# Editing a minibinder against a Cupriavidus DUF2796 protein

The target is a DUF2796 domain-containing protein from Cupriavidus. Its site spans several β-strands, nearby loops and a helical stretch near the N-terminus, and the binder is a 65-residue, two-helix miniprotein.

Target sequence: MYSLLPRLLSAIALVATTLAGHAHAAEPHVHGQATLDVAVEGPVLSIALASPLDNVFGFERLPRTDAERAKVRQATATLRDGAALFRPSPEADCRLEAAQVHFGKLHHGLTGEGEAPHGQPQAGHQHADLDADYRFRCARPEALRSLEVRVFRLFPGVSRIAAQLAAETRQSGATLTPAQPRLRW

Starting binder: MSEEEKERRREEYDMEAFRLYRRMLRIIDRLAPGLSPAEVAEARLIAFQIYAALKKIADELIENQ

Predicted starting complex, target first:
């Protein structure tokens, strides 16, 4: 019985990865822009933030100075503090349970975690992105109606967020800005 | 299994399921120019249903350990 879960998850993942091989175009790497995917299932609120590293560090390479290293440390700590970045409806009484921040190909060089990069040195400018995932648990999920996004305040390099929401009975999208930083559903 | 270990595994599986869901959404967005709006909406709904089902299955398997 317990051996079926890994097989089912592997089969679903295999289908998803074969579909990925047919993609023809990717969104441009646009500085100032980020994406936010929000899903609500039962008491769990899941949030994914994706952004060019430039939006949060001001550069897309390893830091070269002590000031740049300090900025990376500060930004990383802020990105891991999901309760400072995202404020769900207070009445829902949501608490952050997990945060995972990954800096793509620069992750090992920035954090010392994961596998060191292999392969050829790359000439010229390279784009690098962050992916941050957050899991909140809400004591009163029936009261969850909105999400205030404080990313703009904490990372002024982000000027627009393309947000998508999925919940049991609702699917929607919105463009968030510093003037309109709240996703409602 | 202890309740603490069950909760850690739920967090781990929930995070992984959500990352897979997000990857499905990115694929759907890239394919969307070749699909009707109705097909895009249906694909997004199916992706969410798969995500919700994975969480439910994982919860049941963890609870039975």
């Amino acid at each position: 019985m317990y051996s079926l879960l890994p097989r089912l998850l592997s089969a679903i993942a295999l289908v998803a990865t074969t579909l990925a091989g047919h993609a023809h175009a990717a969104e441009p790497h646009v500085h100032g822009q980020a994406t936010l995917d929000v899903a609500v299932e039962g008491p769990v609120l899941s949030i994914a933030l994706a952004s060019p590293l430039d939006n949060v560090f001001g550069f897309e390479r390893l830091p070269r100075t002590d000031a740049e290293r300090a900025k990376v440390r500060q930004a990383t700590a802020t990105l891991r503090d999901g309760a400072a970045l995202f404020r769900p409806s207070p009445e829902a009484d949501c608490r952050l349970e997990a945060a995972q921040v990954h800096f793509g190909k620069l992750h090992h060089g920035l954090t010392g975690e994961g596998e060191a990069p292999h392969g050829q040195p790359q000439a010229g400018h390279q784009h690098a992105d962050l992916d941050a995932d957050y899991r909140f648990r809400c004591a009163r999920p029936e009261a969850l109606r909105s999400l205030e996004v404080r990313v703009f305040r904490l990372f002024p390099g982000v000027s627009r967020i393309a947000a998508q929401l999925a919940a049991e009975t609702r699917q929607s999208g919105a463009t968030l800005t510093p003037a309109q930083p709240r996703l409602r559903w | 299994m202890s309740e603490e270990e069950k909760e850690r595994r739920r967090e781990e599986y929930d995070m992984e399921a959500f990352r897979l869901y997000r990857r499905m959404l990115r694929i759907i967005d890239r394919l969307a120019p070749g699909l009707s709006p109705a097909e895009v909406a249906e694909a997004r709904l199916i992706a969410f249903q798969i995500y919700a089902a994975l969480k439910k299955i994982a919860d049941e398997l963890i609870e039975n350990q």

Every structure and binding effect here comes from computer prediction, not measurement. Each mutant is built on and compared with the baseline, the best design so far. Edited residues always belong to the binder.

## 1. M15F/L45A

Met15, in helix 1, rests on target Ala98, Gln100, Asp133 and Arg135; Leu45, in helix 2, grazes target Gln171. Is this mutant predicted to bind more poorly than the baseline?

Result: No, better, and both edits are kept. Phe15 adds target Ala99 and Tyr134, while Ala45 still grazes Gln171. The ring may cover the strands more fully, but neither edit is tested alone.

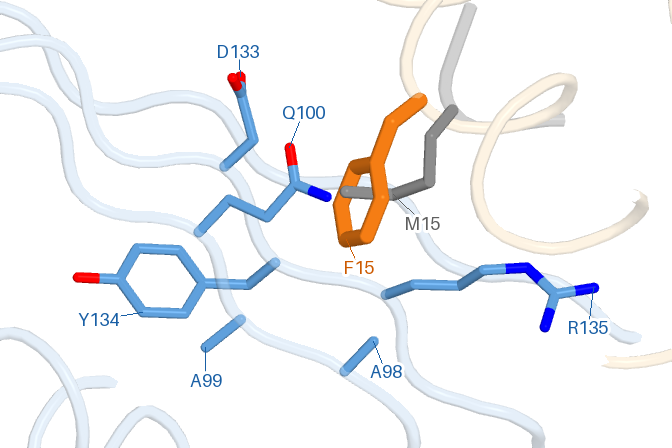
M15F by target Ala99, Tyr134 and Arg135, with the old side chain gray, the new one orange and target residues blue. Each close-up shows one of several predicted models, with close polar atoms joined by dashes; the discussion ignores those that don't recur across predictions.

## 2. E11I

Glu11, in helix 1, lies against target Ala98. Hypothetically, would isoleucine make binding worse or better?

Result: Far better, by prediction, and Ile11 joins the baseline. It packs on target Arg135, and binder Phe18 gains target Asp37. A nonpolar side chain plausibly suits arginine's hydrocarbon stem and removes an acid near target Glu97.

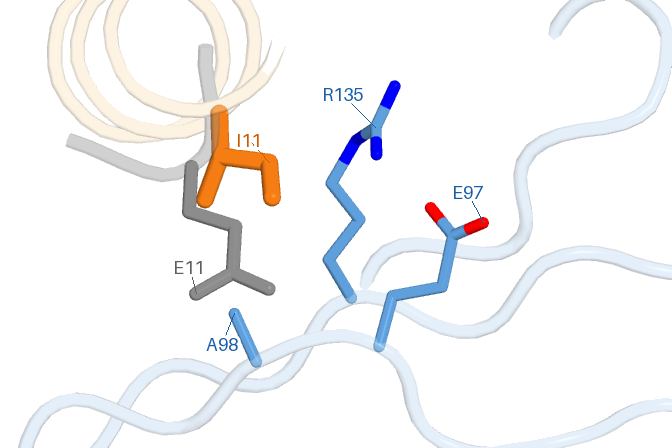
E11I with target Glu97, Ala98 and Arg135.

## 3. R30E

Arg30, in helix 1, hydrogen-bonds to the backbone of target His24, Ala25 and Ala26. Would you expect a gain or a loss for binding?

Result: Seemingly a loss, so the edit is dropped. Glu30 makes no lasting contact and the binder shifts. Glutamate probably cannot replace arginine as a hydrogen-bond donor to this loop.

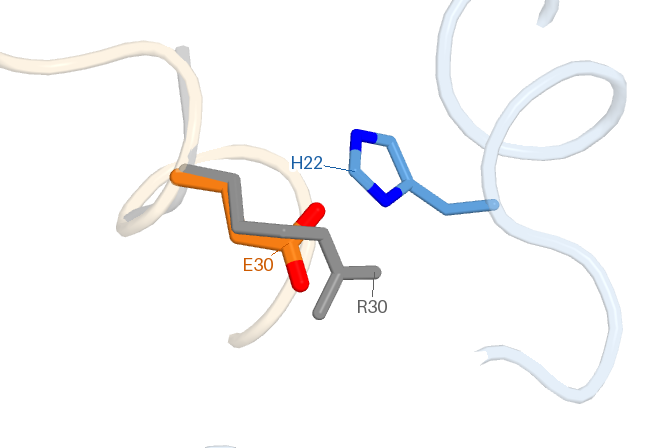
R30E near target His22, with the old binder overlaid on the new pose.

## 4. R30E/K56R

Arg30 again gives up its loop bonds, while Lys56, in helix 2, has no stable partner. How does predicted affinity change?

Result: It falls, and the baseline stands. Arg56 forms a salt bridge with target Glu41, but that apparently cannot make up for Glu30, which again finds no partner.

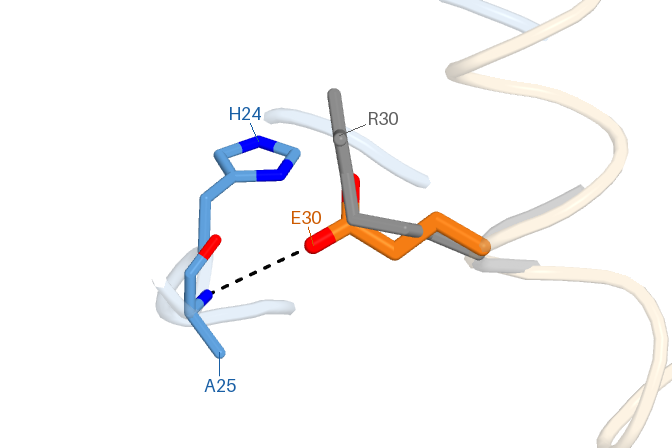
R30E near target His24 and Ala25, with the old binder overlaid on the new pose.

## 5. R19K/R26K/I27A

In helix 1, Arg19 bonds to target Gln100 and Asp133, Arg26 touches target Glu27 and pairs with Asp37, and Ile27 sits on target Ala20 and Ala23. Is this mutant a poorer binder in the model?

Result: Yes, and it is discarded. Both salt bridges disappear, and Ala27 reaches nothing. The shorter side chains may lack reach, though this mutant cannot separate their effects.

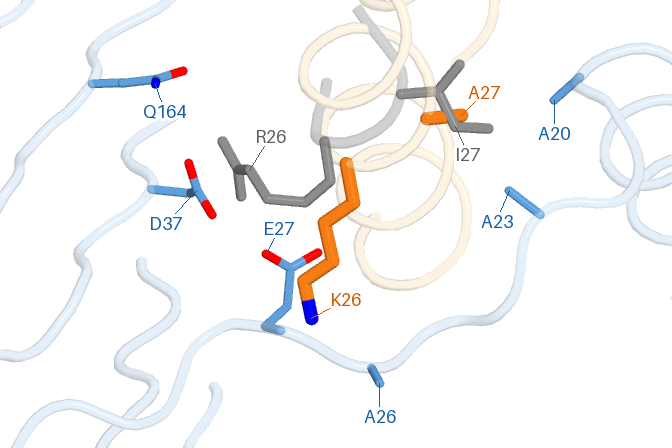
R26K and I27A with target Ala20, Ala23, Glu27 and Asp37.

## 6. R44M

Arg44, in helix 2, brushes target Gln164 and Gln171. Would methionine make predicted binding worse or better?

Result: Worse, so Arg44 stays. Met44 makes a backbone hydrogen bond with target Gln171, but the binder moves and its Ile27 leaves target Ala23. Arginine's faint contacts do not readily explain the loss.

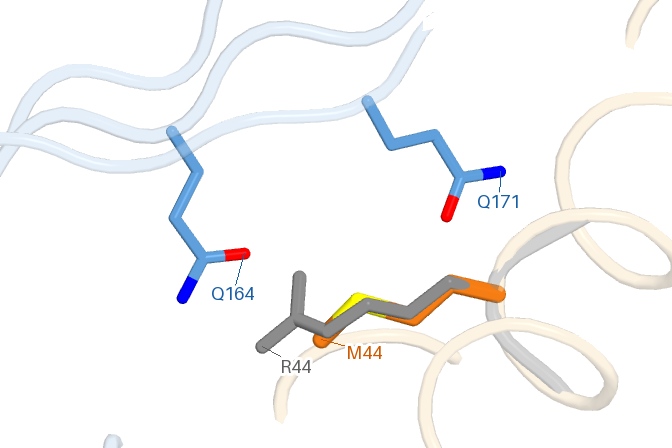
R44M with target Gln164 and Gln171, the old binder overlaid on the new pose.

## 7. E7K

Glu7, in helix 1, pairs with target Arg135 but sits near the like-charged Glu97. Is reversing its charge a predicted gain or loss?

Result: Seemingly neither, and the baseline is unchanged. Lys7 only skims target Glu97. Losing an attraction and a repulsion together may cancel out.

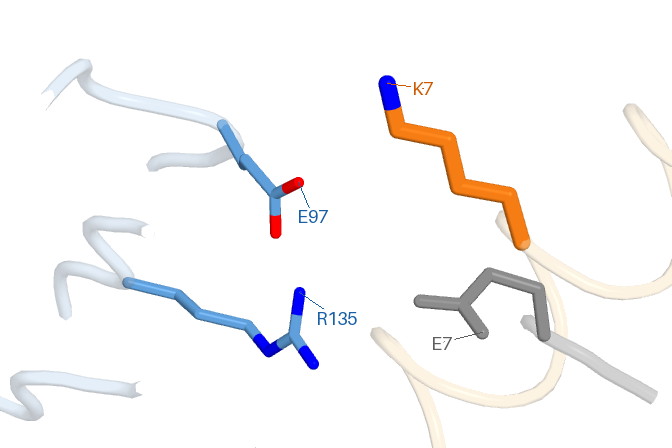
E7K with target Glu97 and Arg135.

## 8. L20Q/F48E/L54F

Leu20, in helix 1, grazes target Ala16. In helix 2, Phe48 nestles against target Val40, Glu41 and Ala166 through Glu168, and Leu54 meets target Ile12. What happens to predicted affinity?

Result: It falls sharply, and all three edits are dropped. None of the new residues holds a contact, and the binder shifts. Placing an acid between two target glutamates is a plausible cause, but the other edits may contribute.

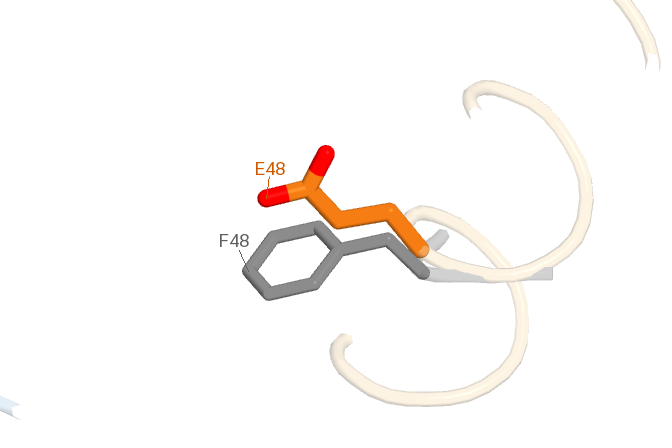
F48E, with the old binder overlaid on the new pose and no target residue near enough to draw.

## 9. F15M/A58L

Phe15 covers target Ala98 through Gln100 and Asp133 through Arg135; Ala58, in helix 2, has no regular partner. Is this mutant expected to be a poorer binder?

Result: No, an equivalent one, and the baseline stands. Met15 gives up target Ala99 and Tyr134, Leu58 finds no partner, and the pose moves. This cautions against crediting the ring alone for mutant 1.

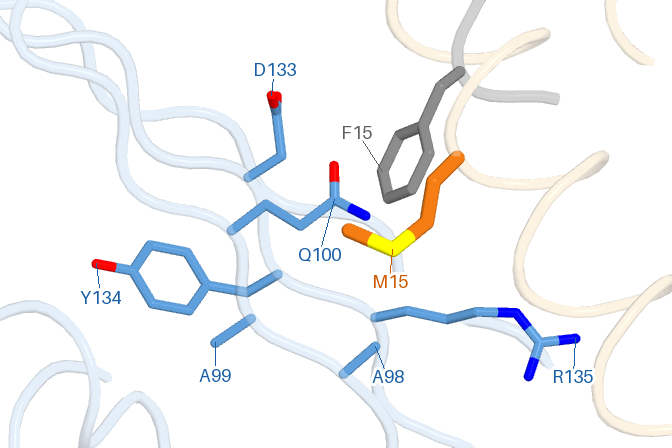
F15M with target Ala99, Gln100, Tyr134 and Arg135.

## 10. R19K

Arg19 hydrogen-bonds to target Gln100 and forms a salt bridge with Asp133. Hypothetically, would lysine alone make binding worse or better?

Result: Neither, by prediction, so it is not adopted. Lys19 keeps only the Gln100 bond. The salt bridge looks dispensable, which points to R26K, I27A or both in mutant 5.

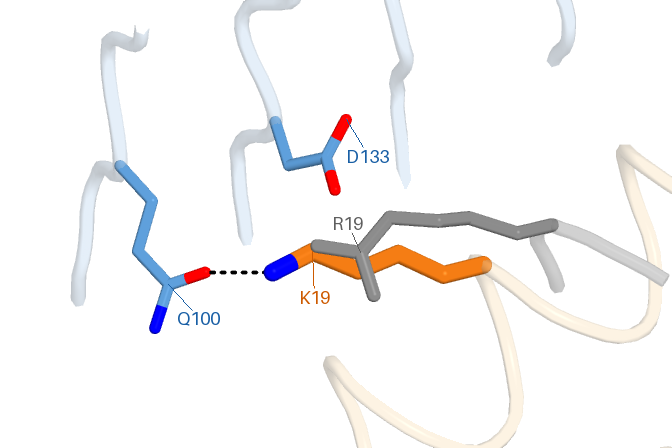
R19K with target Gln100 and Asp133.

## 11. F18Y/F48Y

Phe18, in helix 1, lies across target Asp37, Ala39, Ser46, Ile47 and Ala48. Phe48 sits between target Val40–Glu41 and Ala166–Glu168. Would you expect two added hydroxyls to be a gain or a loss?

Result: Seemingly a heavy loss for binding, and the baseline stays. The mutant cannot be placed reliably on the target, so its contacts are unknown. Either hydroxyl might be crowded or buried without a partner.

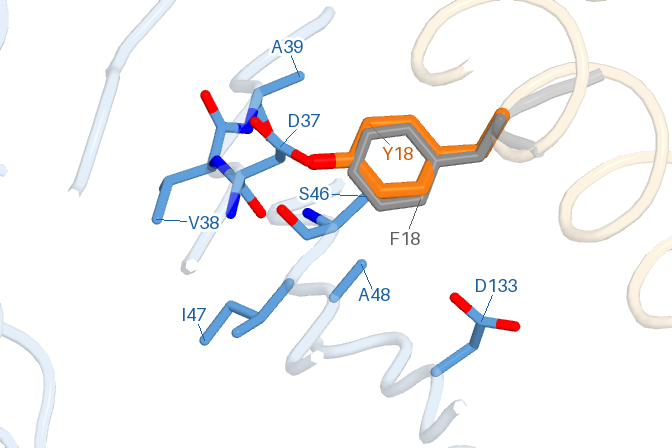
F18Y near target Asp37, Ala39, Ser46 and Ala48, with the mutant overlaid on the earlier design's pose.

## 12. R19K/F48Y/K55M

Arg19 bonds to target Gln100 and Asp133, Phe48 fills its niche beside target Val40 and Glu168, and Lys55, in helix 2, pairs with target Glu41. How does predicted affinity respond?

Result: It rises, and all three edits enter the baseline. Tyr48 still packs on target Ala166 through Glu168 and hydrogen-bonds to the Val40 and Glu168 backbone. Met55 rests on target Glu41 and Val44, and Lys19 retains Gln100. Since R19K alone is neutral, the new hydrogen bonds, the methionine packing or both probably supply the gain. Tolerance of Tyr48 also casts suspicion on F18Y in mutant 11.

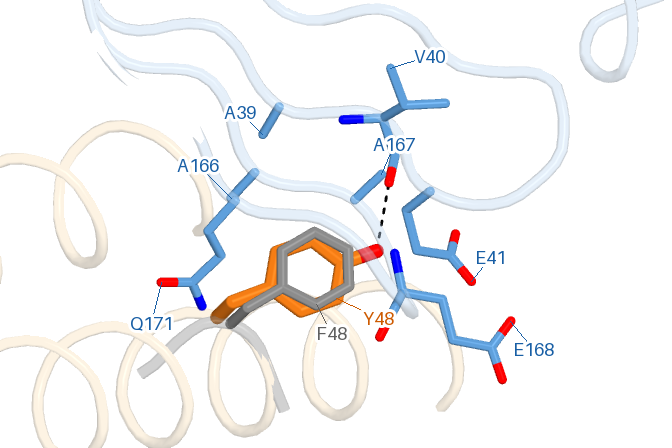
F48Y with target Val40, Glu41, Ala166, Ala167 and Glu168.

## 13. E7Y

Glu7 still pairs with target Arg135, close to Glu97. Is the tyrosine mutant predicted to be a poorer binder?

Result: No, an equivalent one, so Glu7 remains. Tyr7 packs on and hydrogen-bonds to target Glu97 but loses the salt bridge. As with lysine, the trade looks even.

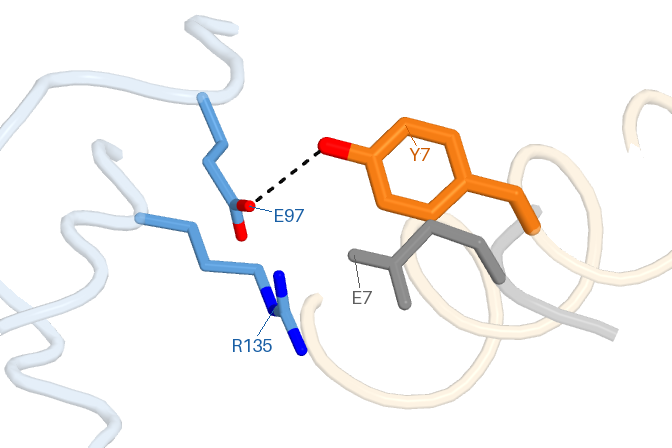
E7Y with target Glu97 and Arg135.

## 14. R30Q/R44F/Y51H

In this baseline, Arg30 only brushes target Ala23, Ala25 and Glu27, and Arg44 skims target Gln164 and Gln171. Tyr51, in helix 2, packs on target Ala39 and hydrogen-bonds to Ser46. Would these edits make modelled binding worse or better?

Result: Far worse, and none is kept. Gln30 and Phe44 make only glancing contacts, while His51 loses the Ser46 bond and hardly reaches Ala39. That lost anchor may matter, but earlier replacements of either arginine also fare badly.

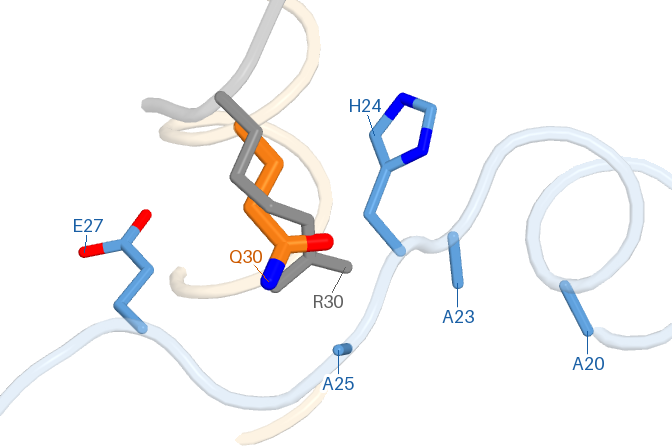
R30Q with target Ala23, Ala25 and Glu27.

## 15. Y13I/L25Q

In helix 1, Tyr13 has no persistent contact and Leu25 leans on target Gln164. Is this pair a predicted gain or loss?

Result: Seemingly a wash, leaving the baseline in place. Ile13 stays free and Gln25 grazes target Asp37 and Gln164. Binder Arg22 and Arg44 gain packing, perhaps offsetting the leucine's lost contact.

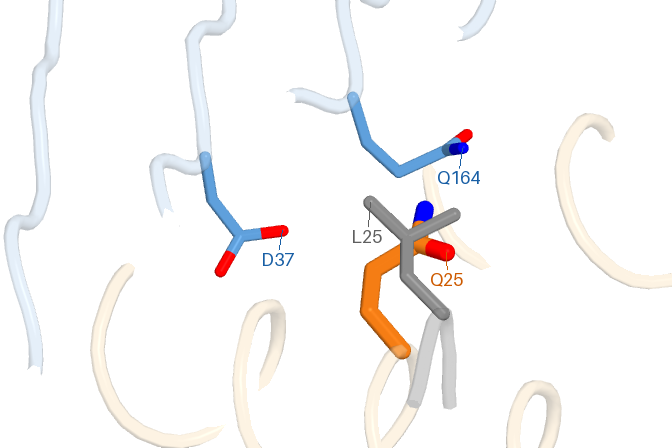
L25Q with target Asp37 and Gln164.

## 16. I27M/Q65I

Ile27 now touches target Leu19, while Gln65, at the binder's tail, has no regular partner. What becomes of predicted affinity?

Result: It holds steady, and neither edit is kept. Neither new residue makes a lasting contact, suggesting that the Leu19 contact contributes little.

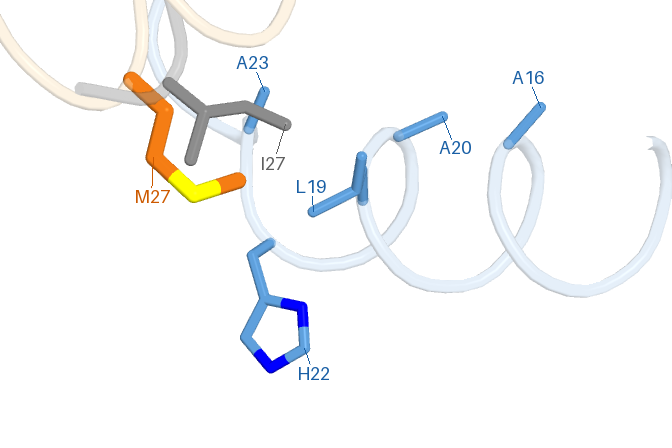
I27M with target Leu19, Ala20 and Ala23.

## What the target wants

The best design is mutant 12, carrying E11I/M15F/R19K/L45A/F48Y/K55M. It has a confidently modelled interface and is predicted to bind far better than the start.

Final binder: MSEEEKERRRIEYDFEAFKLYRRMLRIIDRLAPGLSPAEVAEARAIAYQIYAALMKIADELIENQ

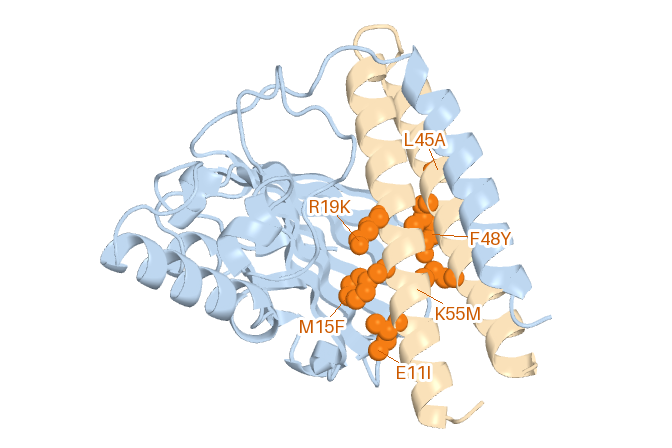
The final complex, with the target pale blue, the binder pale orange and changed side chains as orange spheres.

On helix 1, the predictions favor a nonpolar stripe across the target's strands: isoleucine at 11 against target Arg135, the clearest single gain; phenylalanine or methionine at 15; and phenylalanine at 18. Alongside it, binder Asp14 pairs with target Arg135, Arg22 with target Asp131 and Asp133, and Arg26 with target Asp37, though none is tested alone.

On helix 2, they favor an aromatic at 48, with tyrosine able to bond to target backbone; tyrosine at 51, reaching target Ser46; and, in combination with Tyr48, methionine at 55 over target Val44. Binder position 7 tolerates varied side chains, and 19 accepts arginine or lysine.

The predictions disfavor glutamate at 11 or 30 and methionine in place of Arg44. On the weaker evidence of combined edits, they also argue against tyrosine at 18, an acid at 48, histidine at 51, and shortening 26 and 27 together.